A Minibinder for a YpoC-like Protein from Planococcus

The target is a YpoC-like domain-containing protein from Planococcus, possibly represented here by a single domain.

Target sequence: MMLSRKSIDQAVSPFYEDWANVGHEIQSCFQRQAGDCRELIEHGYQIYEALRTTLDEMFGNTAPSPLNENERLEFVRNSKSAHAASRQLEQLFGELKKKIARIKIGYPAE

Starting sequence of the 79-residue minibinder: MKLSEEEKEKLAKKVAEELKKELSKAIEKVKKETGGNYSQERLRAVADPVDDRLQDILRKKGMWKAALKLMEVVDEMLS

The predicted pose of the binder on its target:
Amino acid sequence: MMLSRKSIDQAVSPFYEDWANVGHEIQSCFQRQAGDCRELIEHGYQIYEALRTTLDEMFGNTAPSPLNENERLEFVRNSKSAHAASRQLEQLFGELKKKIARIKIGYPAE
Amino acid sequence: MKLSEEEKEKLAKKVAEELKKELSKAIEKVKKETGGNYSQERLRAVADPVDDRLQDILRKKGMWKAALKLMEVVDEMLS
């Protein structure tokens, strides 16, 4: 197994690009007060779960995760507030990004 | 320092009351500055940082459910 900062970035970057796009759509949805913003939040959740799976495959038992990840994801899925769910999901992505950046330092550049 | 369950509940109530107090002030400021012509995004811009800071107090004590409930308090006050 040959993990590097480059290979980690290549695996992870598409998920954060996808989340950035969905996050913009969610904010547009809130501003317009039109459509079903919950479907967009569900898409963001699916992106997070796919990222989670990728990290678990790459790092196994040492895969980084935000504190209290499962309860927070349950909140995203079950909250009656689309705004609260969206904020929590953004926090999870952001915290996970920081943890990936830390663990990545332990790997060669290439 | 360890907190009993009673002390945790008291802290959670205190933090939620502080959130409501700070949000009320921030909302009034936005209403004054805009003459009542403001968006939800304008309110969120002042509310979310307050909520983030107060959630962090609870998270540092391991009180994750209480911290999550603060997000819903924000929604209630802004709706």

The site on the target comprises the helical residues Q31, E71, R72, F75, H83, A84, R87, Q88, Q91 and E95, together with the loop residues L67, N68, S79, K80 and S81. The binder meets it with its second and third helices. All structures and effects described here are computed predictions, not measurements. Each mutant is compared with the parent sequence, the best design so far, which changes only when a mutant improves on it.

1. The replacements L68→E and M71→D put acids into binder helix 3. L68 rests against target E71, F75 and Q88, and M71 against target F75, A84, R87 and Q88. After both changes, the binder is predicted to bind far more loosely. No reliable arrangement of the complex emerges. Burying two charges beside an aromatic ring is probably costly, though their effects cannot be separated.

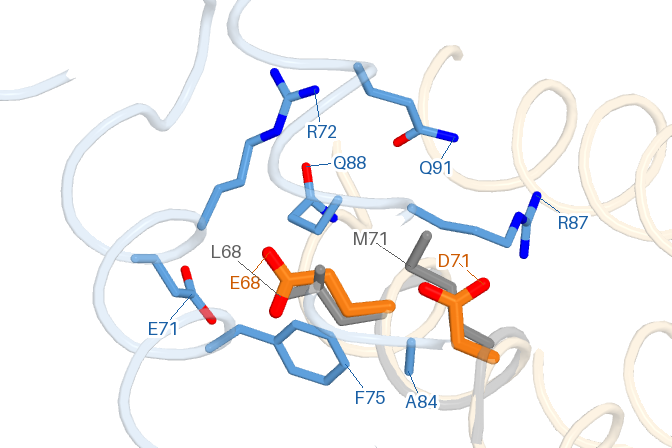
L68→E and M71→D laid onto the parent pose, with old side chains gray, new ones orange and target residues, including E71, F75, R87 and Q88, blue. Only one of the repeated predictions is pictured each time, with dashes for its possible hydrogen bonds; the discussion ignores those that don't recur across predictions.

2. E72→K reverses a charge in binder helix 3, where the glutamate lies against target F75 and hydrogen-bonds to target S79. Relative to the parent sequence, predicted binding deteriorates sharply. The new contacts are uncertain, but lysine cannot accept a hydrogen bond from the serine hydroxyl, which may explain part of the loss.

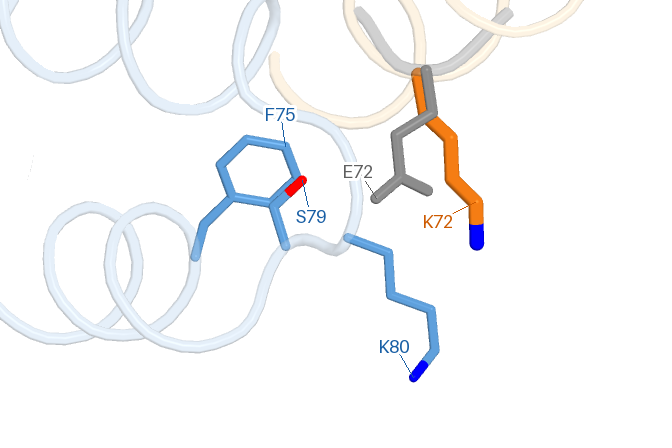
E72→K beside target F75, S79 and K80.

3. D48→V and R59→Y remove two charges from binder helix 2. D48 forms a salt bridge with target R87, while R59 pairs with target E95, hydrogen-bonds to target Q91 and sits near the like charge of target R72. The mutant shows much poorer predicted binding and cannot be placed with confidence. The loss of either salt bridge could contribute, as could the shapes of the new side chains.

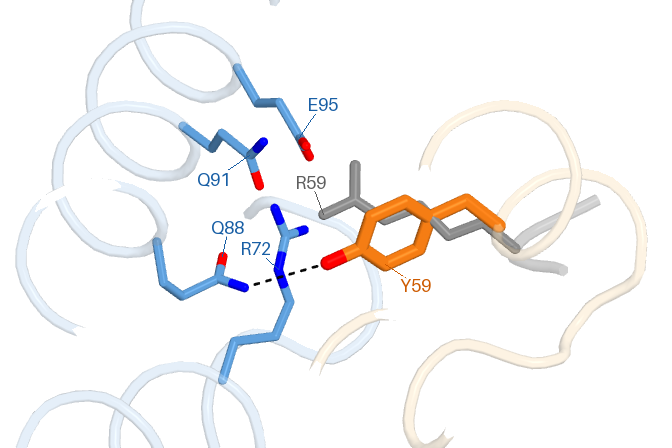
R59→Y among target R72, Q88, Q91 and E95.

4. L68→H alone replaces the helix 3 leucine that touches target E71, F75 and Q88. The mutant's affinity is estimated to be lower than that of the parent sequence. Its pose is unresolved, but a flat, polar imidazole presumably fits against target F75 less well than a nonpolar leucine.

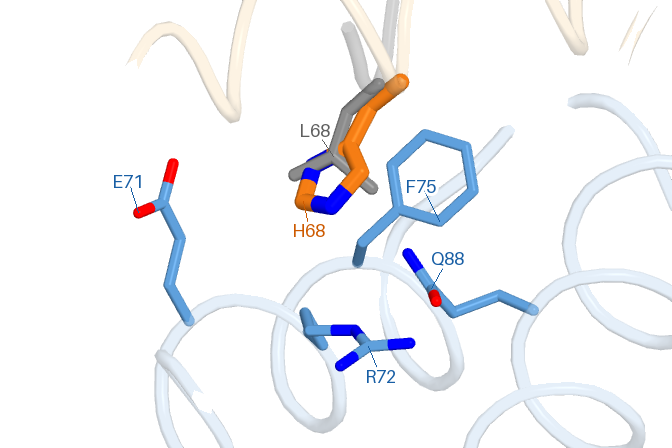
L68→H with target E71, R72, F75 and Q88.

5. M71→E replaces the helix 3 methionine seated among target F75, A84, R87 and Q88. After this replacement, the binder is expected to bind about as before. The glutamate still touches target F75 and A84 and gains a salt bridge to target R87. Elsewhere, binder D51 loses its packing against target R87, binder D52 loses its hydrogen bond to target Q91, and binder R59 is no longer close to target R72. Gains and losses appear to cancel, and methionine is retained.

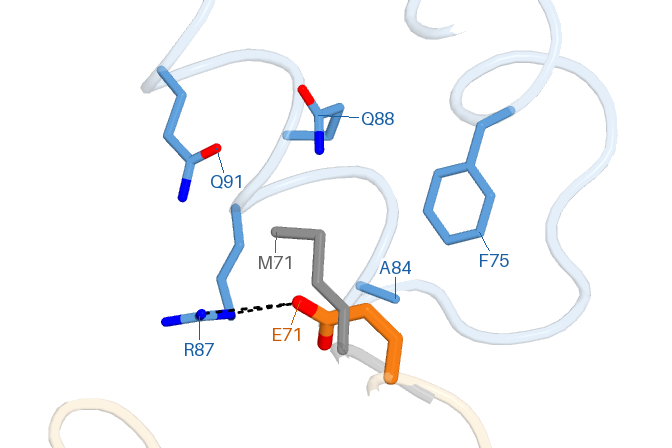
M71→E amid target F75, A84, R87 and Q88.

6. D51→N and D52→H replace two helix 2 acids that both form salt bridges with target R87; D52 also hydrogen-bonds to target Q91. Against the parent sequence, computed binding declines, and no dependable pose is found. Removing both charges at once may leave the arginine too weakly paired, or the histidine may simply fit poorly.

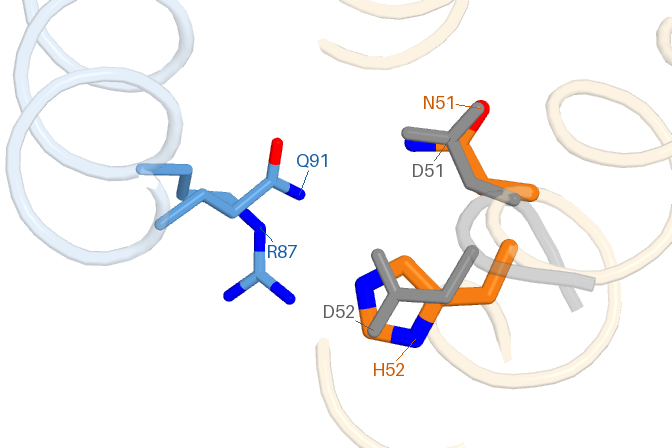
D51→N and D52→H near target R87 and Q91.

7. E72→I makes a nonpolar residue of the helix 3 glutamate that contacts target F75 and S79. The mutant shows poorer predicted binding, with uncertain contacts. Isoleucine, like lysine, cannot accept the serine's hydrogen bond. Its smaller penalty suggests that a positive charge here carries an additional cost.

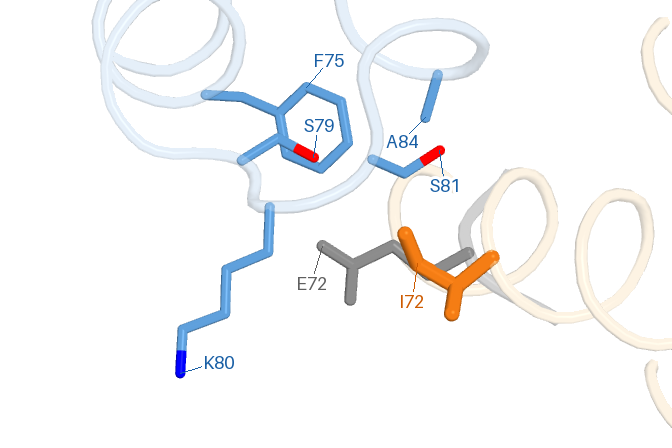
E72→I beside target F75, S79, K80 and S81.

8. R44→G and D52→T both fall in binder helix 2, where R44 leans on target H83 and D52 engages target R87 and Q91. Affinity is estimated to be far below that of the parent sequence. The complex is poorly defined. Glycine removes a contacting side chain and may loosen the helix, while threonine cannot form a salt bridge, so either could be responsible.

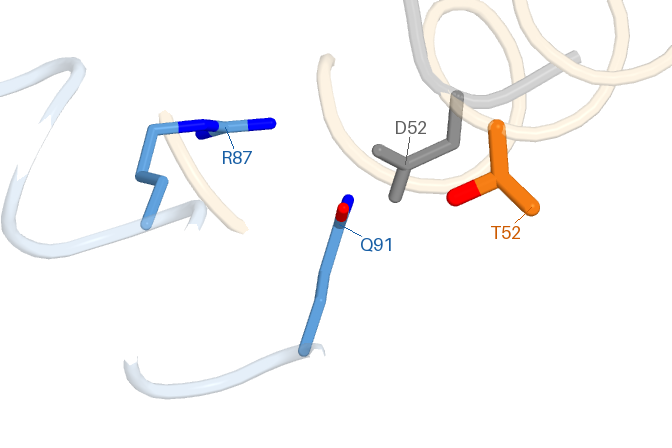
D52→T with target R87 and Q91.

9. R44→K in helix 2 and K65→R in helix 3 exchange one basic residue for another. The original side chains touch target H83 and E71, respectively. After the exchange, the binder is predicted to bind more loosely, in no clear pose. Since charge is conserved, side-chain shape or hydrogen-bonding geometry probably matters at one or both positions.

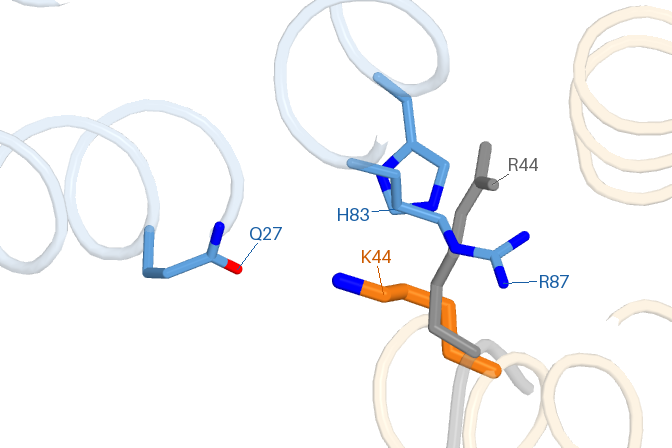
R44→K near target Q27, H83 and R87.

10. D51→K reverses a helix 2 charge paired with target R87, and L68→I shifts the branch point of the leucine against target E71, F75 and Q88. Relative to the parent sequence, modelled binding deteriorates greatly. The mutant has no trustworthy placement. Repulsion from the arginine and a poorer fit at the aromatic ring are both plausible causes.

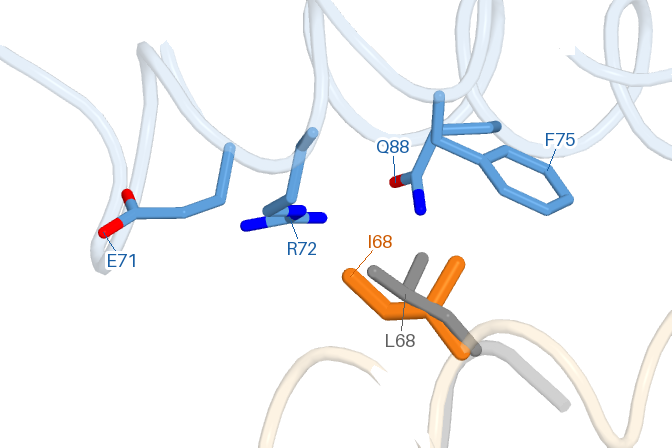
L68→I against target E71, R72, F75 and Q88.

11. M71→D and E72→D shorten neighbouring helix 3 side chains. Both originally touch target F75, with M71 also reaching target A84, R87 and Q88, and E72 reaching target S79. The mutant shows much poorer predicted binding, and its geometry is unsettled. Because glutamate is tolerated at both binder positions, insufficient reach seems a likelier cause than charge alone.

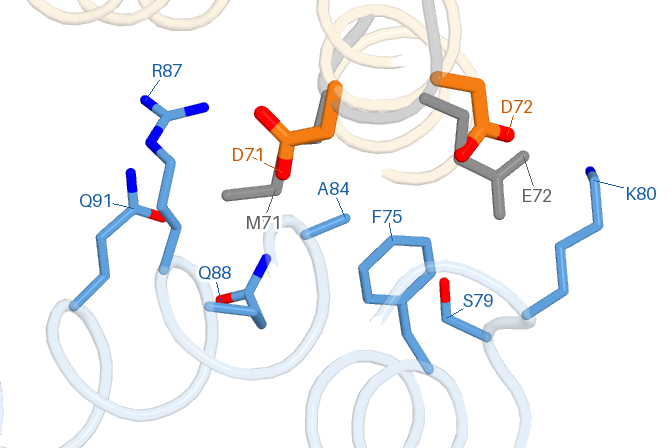
M71→D and E72→D laid onto the parent pose, near target F75, S79, A84 and R87.

12. Q55→W enlarges a helix 2 residue that only grazes target R87 and Q91, while M71→V shortens the methionine among target F75, A84, R87 and Q88. Estimated affinity is far lower than that of the parent sequence. No firm contacts can be assigned. Tryptophan may crowd the interface, or valine may leave a gap in it.

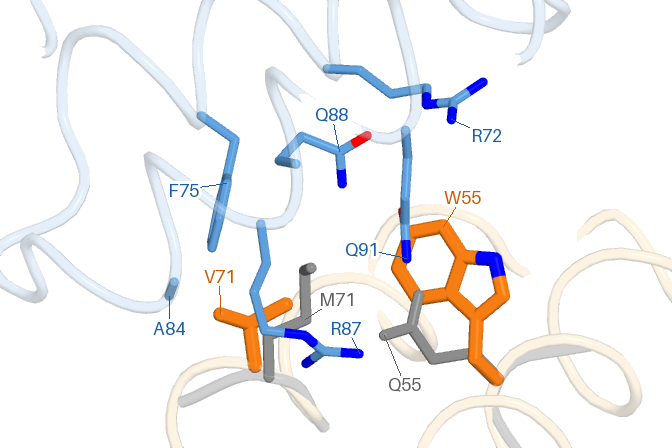
Q55→W and M71→V laid onto the parent pose, with target F75, R87, Q88 and Q91.

13. A26→K alters a helix 1 residue with no lasting target contact, and D51→A removes one of the helix 2 acids paired with target R87. After these replacements, the binder is predicted to bind more tightly, and the mutant becomes the parent sequence. Neither new residue holds a target contact. Binder E41 also loses its packing against target Q31, and binder D52 its hydrogen bond to target Q91. The contacts do not explain the gain, although alanine may steady the helix or relieve crowding among the binder's acids.

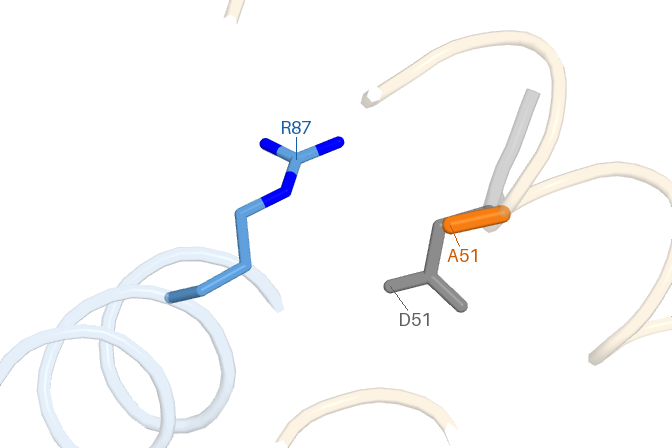
D51→A beside target R87.

14. D48→N neutralizes another helix 2 acid that lies against target R87 and forms a salt bridge with it. Relative to the new parent sequence, predicted binding improves, and the replacement is carried forward. Asparagine keeps the close contact without the salt bridge. With binder D52 still available to pair with the arginine, a second nearby charge may cost more in desolvation than it returns.

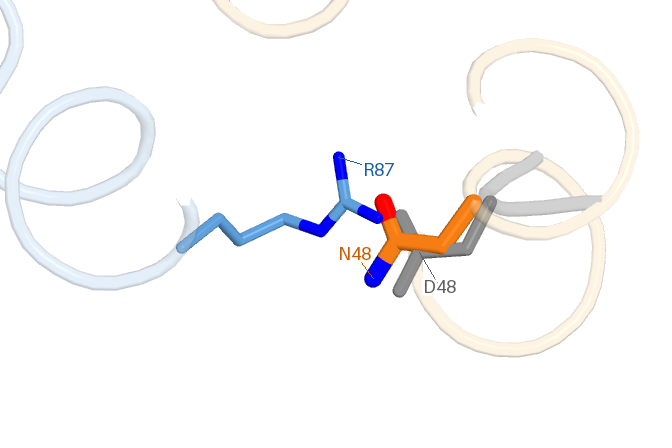
D48→N beside target R87.

15. N48→V replaces the helix 2 asparagine resting on target R87, and K65→I replaces a helix 3 lysine that now only brushes target E71. The mutant shows far poorer predicted binding and lacks a reliable pose. Valine at binder position 48 also accompanies the large loss in mutant 3, which suggests that it suits the arginine poorly, although neither mutant isolates it.

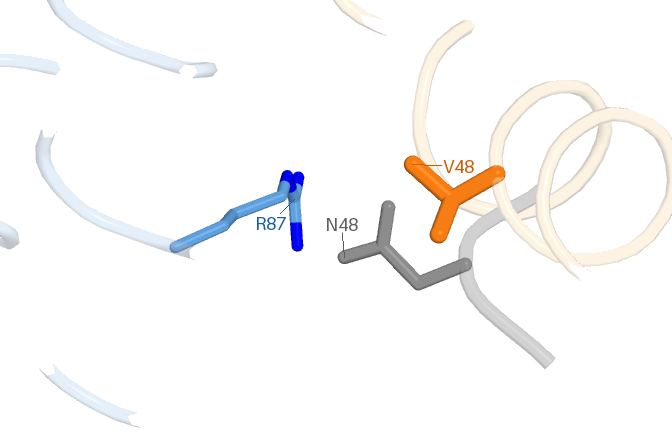
N48→V beside target R87.

16. K29→E in helix 1 and L54→I in helix 2 change binder residues that make no persistent contact with the target. Affinity is estimated to be higher than that of the parent sequence, and both replacements are kept. The new residues likewise make no steady contact, so any benefit is presumably indirect, through internal packing or overall charge.

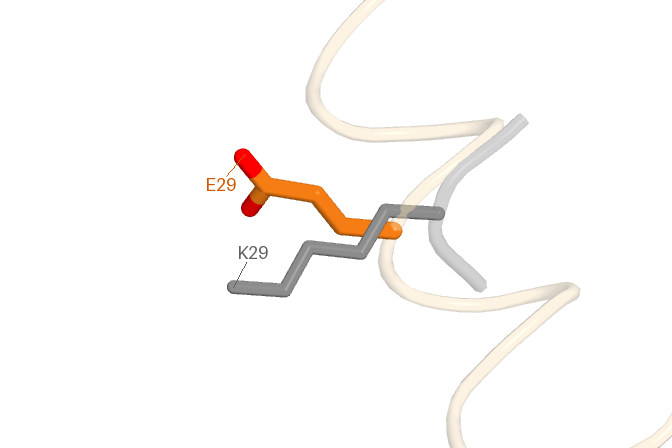
K29→E, with no target residue close enough to be drawn.

Mutant 16 is the best design overall. It carries A26→K, K29→E, D48→N, D51→A and L54→I, has a confidently modelled interface, and is predicted to bind far better than the starting design.

Final sequence: MKLSEEEKEKLAKKVAEELKKELSKKIEEVKKETGGNYSQERLRAVANPVADRIQDILRKKGMWKAALKLMEVVDEMLS

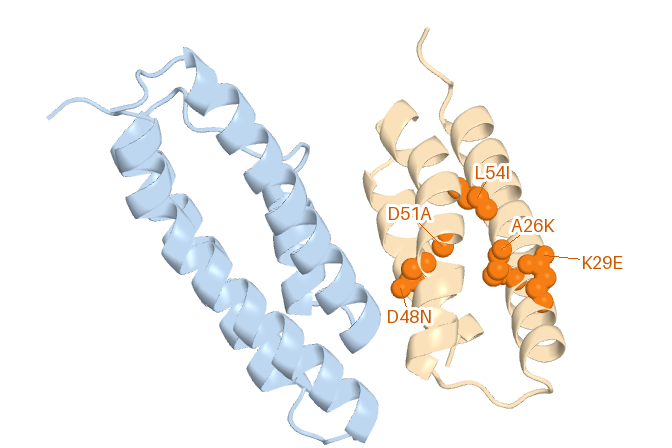
The whole final complex, with the target pale blue, the binder pale orange and side chains that differ from the start as orange spheres.

The predictions favor a binder whose helix 3 covers target F75 with leucine at position 68, a long side chain at 71 (methionine, or about equally glutamate) and a glutamate at 72 that reaches target S79. On either side, binder W64 lies against target L67, N68 and R72, and binder D75 hydrogen-bonds to target S81, though neither is tested by replacement.

On helix 2, the favored design meets target R87 with a neutral N48 and a single acid, D52, leaving alanine at position 51. It keeps binder R44 against target H83, binder R59 bonded to target Q91 and E95, and binder E41 hydrogen-bonded to target Q31. The predictions disfavor histidine at binder position 68 and lysine or isoleucine at 72. Less certainly, because the evidence comes from paired replacements, they also disfavor short side chains at 71, valine at 48, and the loss of binder R44, D52 or R59.